A minibinder against isopentenyl-diphosphate Delta-isomerase

A lone tyrosine is the only aromatic residue in our site on isopentenyl-diphosphate Delta-isomerase. It sits on a strand, while loops and a helix make up the rest of the surface. We have no binding measurements here, so every structure and outcome is a computed prediction.

The target sequence is: MQQIGTDYVATPRGASEHVVLLDGADLPIGTAEKLDAHRQGLKHLAISVIVRDGAGRWLLQRRAAGKYHSGGLWTNTCCSHPRPGEAVPAAAARRLVEEMGIACPLELAFVTTYRAAVEPDLIEHEVVHVFLGTYDGAISPDPDEVDAWRWVAVAELVEDIDARPDAYTVWFRHYVADFLDKMTD

The starting binder, 64 residues long, is: MTERERAGVYAVGALMDRRGPESPRSRGAARSLAQTNTIYAPDGRPMTFDELFELIKEEYRRQQ

This is the structural model for those sequences.
Amino acid sequence: MQQIGTDYVATPRGASEHVVLLDGADLPIGTAEKLDAHRQGLKHLAISVIVRDGAGRWLLQRRAAGKYHSGGLWTNTCCSHPRPGEAVPAAAARRLVEEMGIACPLELAFVTTYRAAVEPDLIEHEVVHVFLGTYDGAISPDPDEVDAWRWVAVAELVEDIDARPDAYTVWFRHYVADFLDKMTD
Amino acid sequence: MTERERAGVYAVGALMDRRGPESPRSRGAARSLAQTNTIYAPDGRPMTFDELFELIKEEYRRQQ
Repeated sequence: MQQIGTDYVATPRGASEHVVLLDGADLPIGTAEKLDAHRQGLKHLAISVIVRDGAGRWLLQRRAAGKYHSGGLWTNTCCSHPRPGEAVPAAAARRLVEEMGIACPLELAFVTTYRAAVEPDLIEHEVVHVFLGTYDGAISPDPDEVDAWRWVAVAELVEDIDARPDAYTVWFRHYVADFLDKMTD
Repeated sequence: MTERERAGVYAVGALMDRRGPESPRSRGAARSLAQTNTIYAPDGRPMTFDELFELIKEEYRRQQ
């Protein structure tokens, strides 16, 4: 490993993020830069996590305003994309730690596909693997990604989505509307 | 370790590498792992938090 004093200390910077592209049969067919995939509405692989406590309440996050889409909206505990070559469960564990500081066992609950405009020029077209975890300890959110969080009872959540749907991300409303039985005991 | 335990250990180790192992976020993530998993030493006793903390760093480094 070669180093030249402090003049070459790597400075962390936003690296372009790549997503795994999928074909009509949901098989991997390549990769694309994340922004480009969303500009073109290309189908790609994604993960979501819902963490529940011992009382069955769900941990929600509010996306930081600087997120590249859907900033300021409430959503499930975390969501993101596997990197090329990364196993889907590993991506879920990695991002839950990165966004919320939580490391807990995760179980796949369901897989679903959705396509939605999330900004005037950005389309989410994702095959999303949705994981559940149980955890009721302290949370260490990354303030660059998460600007608020709360534990919510499911009945109250369903009512609030109905009353204020525009406060929630499109994918989270989809999960609650169509897959609630897969996320509750 | 199970695959899920290994994934959690690796994820926390990556955060430690990125943020420094003693940062509040790194220690918080390590505590989260300790609360949701019991990892045992070879002699069958539960690892202490300090032992788990060192295990996390070693496993992440070995997987690099």

Binder helix 1 rests A11, V12 and L15 against target V97, while helix 2 follows the target loop from G101 to C104 and reaches the tyrosine, Y135. Each mutation is made in the best binder so far, which we call the parent.

1. What happens if we change N to Q at position 37, in the loop after helix 2? The mutation is predicted to strengthen binding greatly. Asparagine only grazes target A103 and P105, whereas glutamine settles against P105, probably because its extra methylene brings the proline ring within reach. This design becomes the parent.

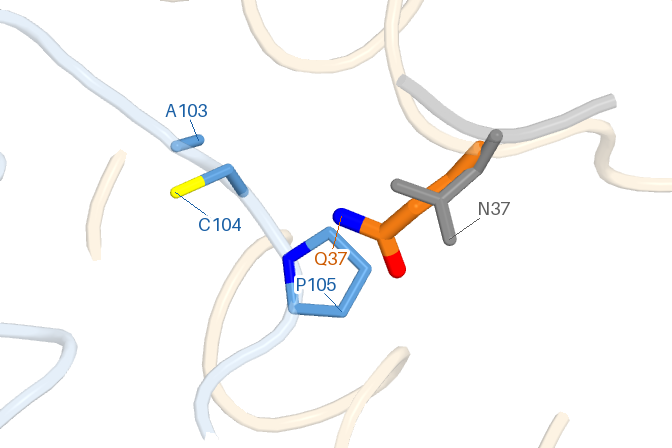
N to Q at position 37, with the old side chain gray, the new one orange, and target A103, C104 and P105 blue. These views use one predicted model apiece and draw its polar contacts as dashes; only those that persist from model to model count as bonds in the text.

2. How does R to I at position 25, in helix 2, fare? This design is expected to be a weaker binder. Arginine hydrogen-bonds to the backbone of target V97, E98, S140 and P141 and lies along the loop from S140 to D142. Isoleucine, shorter and unable to donate side-chain hydrogen bonds, merely brushes S140, which likely explains the loss. We keep R25.

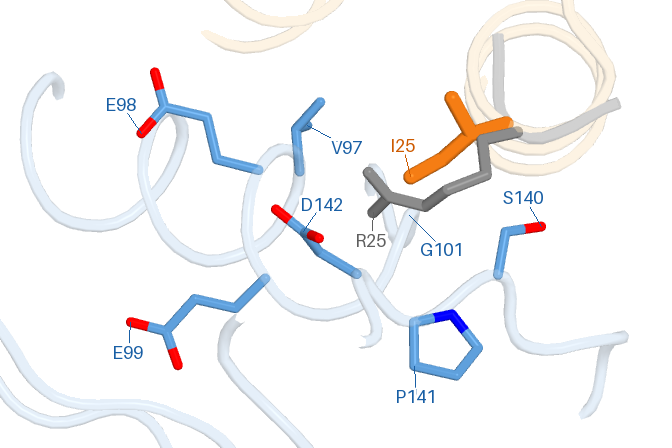
R to I at position 25, with target V97, E98 and S140 to D142.

3. What about A to Y at position 29, a turn further along? Binding is predicted to weaken sharply. Alanine sits against target G101, and with tyrosine the binder has no reliable placement. Glycine lets a helix come very close, so a large ring may have nowhere to go. A29 stays.

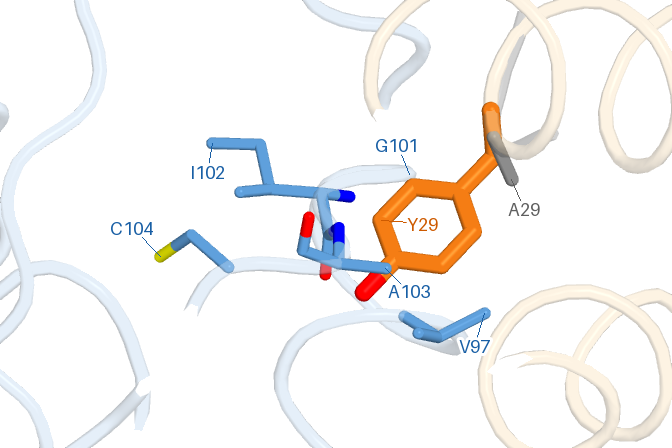
A to Y at position 29, overlaid on the parent's pose, with target V97 and G101 to C104.

4. And if the mutation is A to L at position 29? We again expect a much weaker binder and keep the parent. Alanine's contact with target G101 gives way to an uncertain arrangement of the chains. Leucine is nonpolar and comfortable in helices, which points to size as the likely problem.

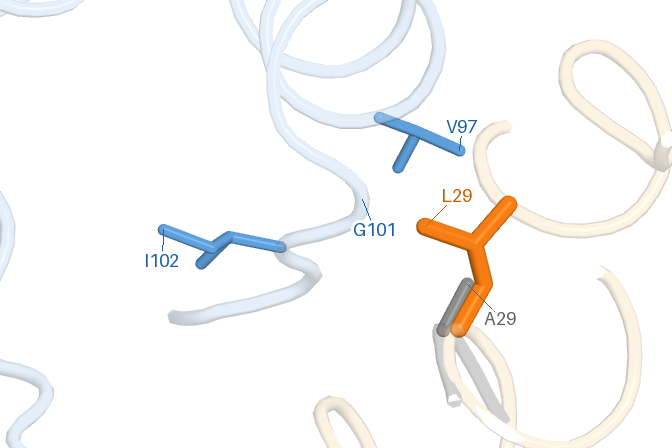
A to L at position 29, overlaid on the parent's pose, with target V97, G101 and I102.

5. What does reversing a charge do, with R to E at position 18 in helix 1? It is predicted to weaken binding severely, so R18 remains. Arginine has no steady target partner in this parent, and the glutamate design cannot be placed with confidence, so the contacts do not explain the result. Repulsion from the site's acidic residues is one possibility.

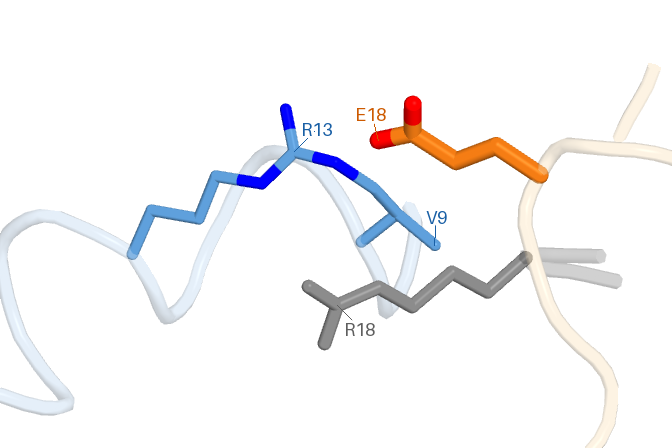
R to E at position 18, overlaid on the parent's pose, with target V9 and R13.

6. Where does a polar mutation, A to N at position 29, leave us? The expected result is a far weaker binder, which we set aside. The parent's methyl group meets target G101, but asparagine yields no dependable complex. Even this modest side chain may be too large, and burying its amide could add a cost.

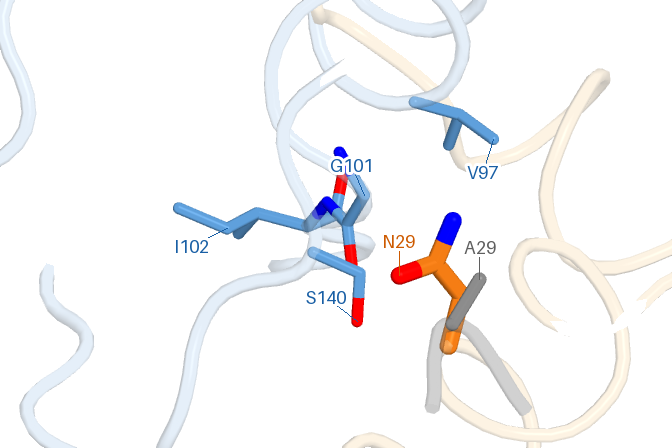
A to N at position 29, overlaid on the parent's pose, with target V97, G101, I102 and S140.

7. What would you expect from A to I at position 29? This too is predicted to weaken binding greatly. With isoleucine replacing the alanine against target G101, the binder's position is unresolved. Aromatic, aliphatic and polar replacements all share greater bulk, suggesting a lack of room. The parent stands.

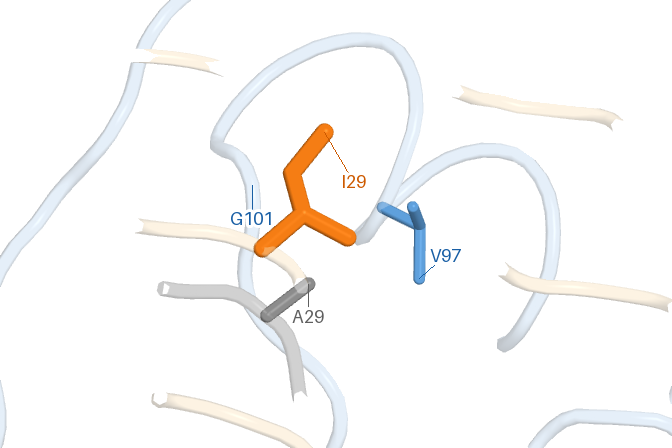
A to I at position 29, with target V97 and G101.

8. Back in helix 1, what follows from A to D at position 14? The design is expected to be a much weaker binder, and we retain A14. Alanine makes no consistent target contact here and aspartate leaves the docking uncertain, so contacts offer no explanation. Aspartate's poor fit to helices or its negative charge might be responsible.

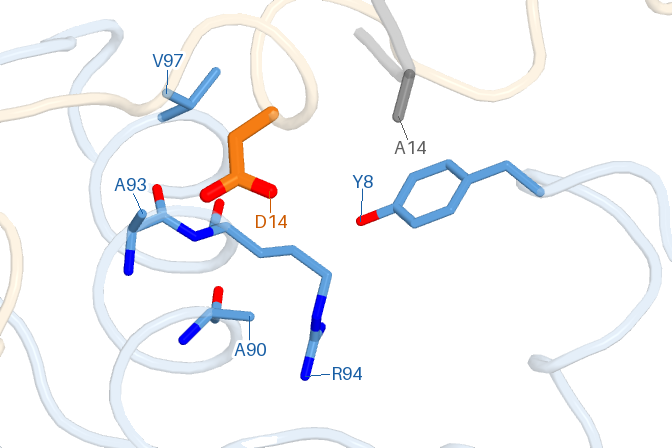
A to D at position 14, overlaid on the parent's pose, with target A90, A93, R94 and V97.

9. How does the interface respond to T to Y at position 36, at the end of helix 2? A large weakening of binding is predicted. Tyrosine still touches target C104 and Y135, but trades threonine's hydrogen bond to the A103 backbone for bonds to the D136 and G137 backbone. The binder shifts: its Y10 gains target E86 and A90, while its V12, A29 and S32 lose their packing against target V97, G101 and Y135, respectively. The gains apparently fail to compensate, and T36 stays.

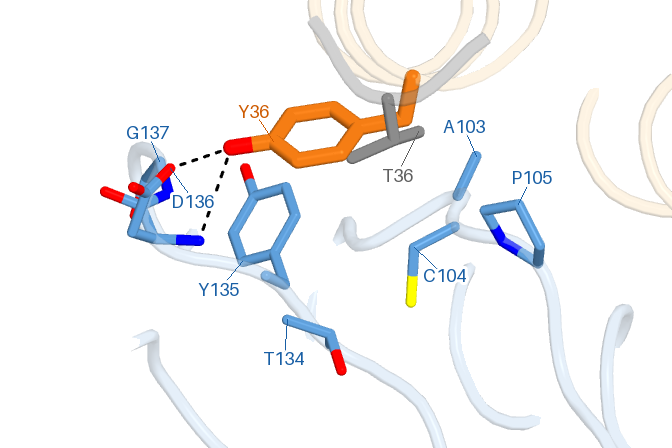
T to Y at position 36, with target A103, C104 and Y135 to G137.

10. What comes of A to I at position 7, early in helix 1? We expect a far stronger binder. Alanine scarcely reaches target A90 and A93, whereas isoleucine rests on P89. Binder Y10 also gains a hydrogen bond to target E86 and packing against A90 and R94. Binder V12 and A29 lose their contacts with target V97 and G101, and binder R25 loses its bond to the V97 backbone. A better fit along the target helix seems to outweigh those losses, and I7 is carried forward.

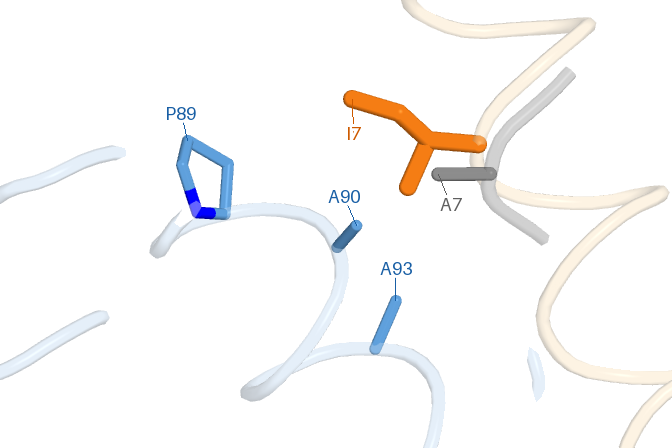
A to I at position 7, with target P89, A90 and A93.

11. Does R to Q at position 4, a turn earlier, make a difference? It is predicted to strengthen binding. Both side chains lie against target P105, but glutamine adds a hydrogen bond to the backbone of L106. Its shorter, neutral side chain may be better placed to meet that backbone. This is our new parent.

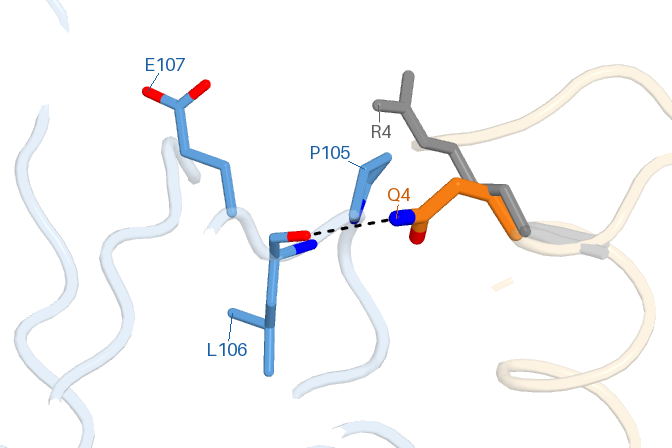
R to Q at position 4, with target P105, L106 and E107.

12. What is the effect of Y to E at position 40, in the loop beyond helix 2? Predicted binding is essentially unchanged. Neither residue holds a lasting contact with the target, which plausibly explains why such different chemistry matters so little. The parent keeps Y40.

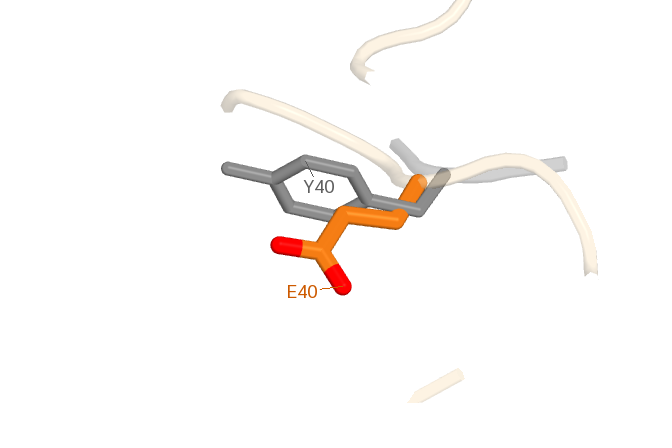
Y to E at position 40, with no target residue near enough to be drawn.

13. How about A to I at position 11, in the middle of helix 1? This mutation is predicted to weaken binding greatly and is dropped. Alanine nestles against target A93 and V97, while the isoleucine design finds no convincing placement. A branched side chain may hold the helices too far apart.

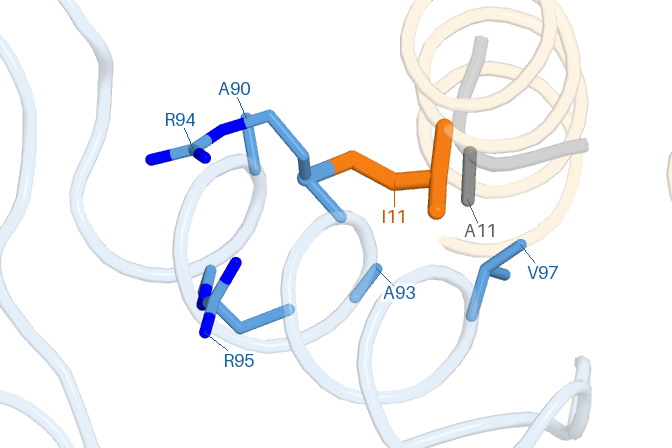
A to I at position 11, overlaid on the parent's pose, with target A90, A93, R94 and V97.

14. What if we try a ring without a hydroxyl, T to F at position 36? The design is expected to be a much weaker binder. Phenylalanine touches target Y135 but loses the A103 backbone hydrogen bond and the C104 contact, and binder S32 no longer packs against Y135. Both rings tried here give up the A103 bond, suggesting that threonine's compact shape and hydroxyl suit this spot. We keep T36.

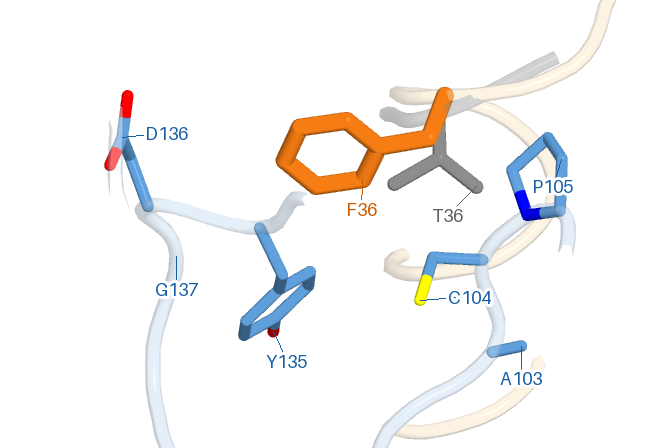
T to F at position 36, with target A103, C104 and Y135.

15. How does a flexible side chain do, with A to M at position 11? Binding is predicted to become far weaker, so A11 remains. Alanine's fit against target A93 and V97 is replaced by a complex too uncertain to interpret. Since methionine fares like isoleucine, volume seems a likelier cause than branching.

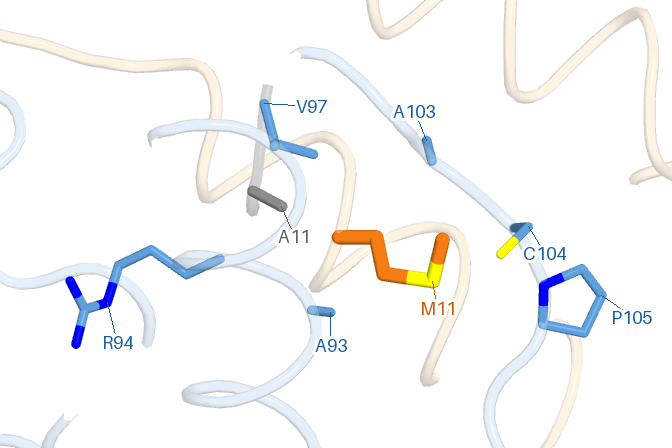
A to M at position 11, overlaid on the parent's pose, with target A93, R94 and V97.

16. What does removing a charge do, with D to V at position 17 in helix 1? It is predicted to strengthen binding, and we keep it. Aspartate only skims target R13 and valine has no steady partner, so the contacts do not account for the gain. Shedding a negative charge near an acidic surface might help.

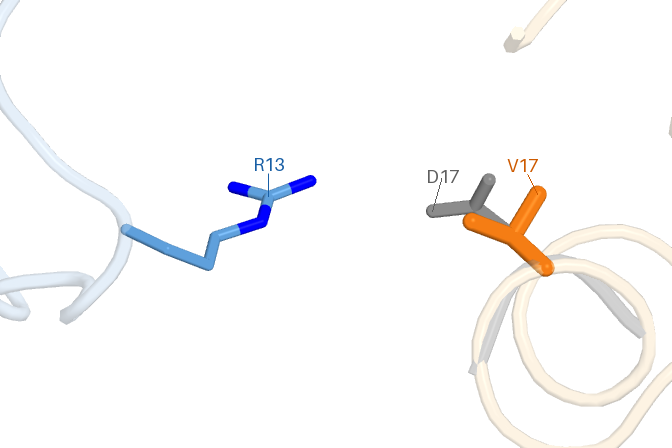
D to V at position 17, with target R13.

The best design of the series carries Q4, I7, V17 and Q37, and is expected to be a far stronger binder than the start. Its sequence is: MTEQERIGVYAVGALMVRRGPESPRSRGAARSLAQTQTIYAPDGRPMTFDELFELIKEEYRRQQ

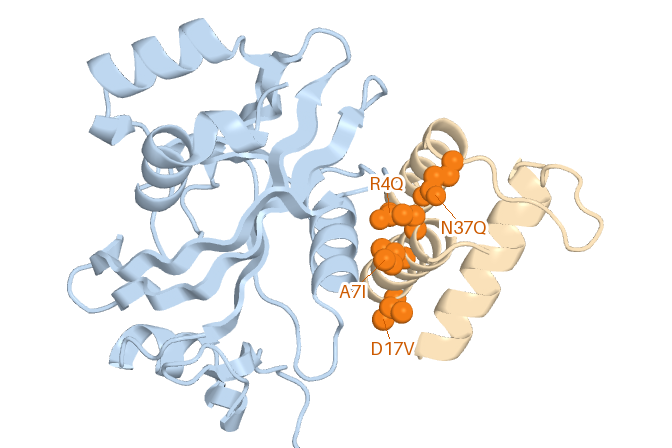
The final complex, with the target pale blue, the binder pale orange, and side chains that differ from the start as orange spheres.

So what does this target want? In the confidently modelled final complex, binder I7, Y10, A11, A14 and L15 cover the target helix from P89 to E98, and Y10 hydrogen-bonds to target E86. The predictions favor a larger nonpolar side chain at binder position 7, and glutamines at 4 and 37 against target P105.

They also favor polar groups that reach the target's backbone: binder Q4 to L106, R25 to E98 and S140, and the small hydroxyl residues S32 and T36 to A103, both also resting against target Y135. Binder R18 forms salt bridges with target E98 and E145 in this complex, as binder R19 does with target D142, so positive charge appears to suit that end of helix 1.

The predictions argue against acidic residues at binder positions 14 and 18, a short nonpolar residue at 25, and aromatic rings at 36. At 11 and 29 they favor alanine over every larger side chain tried.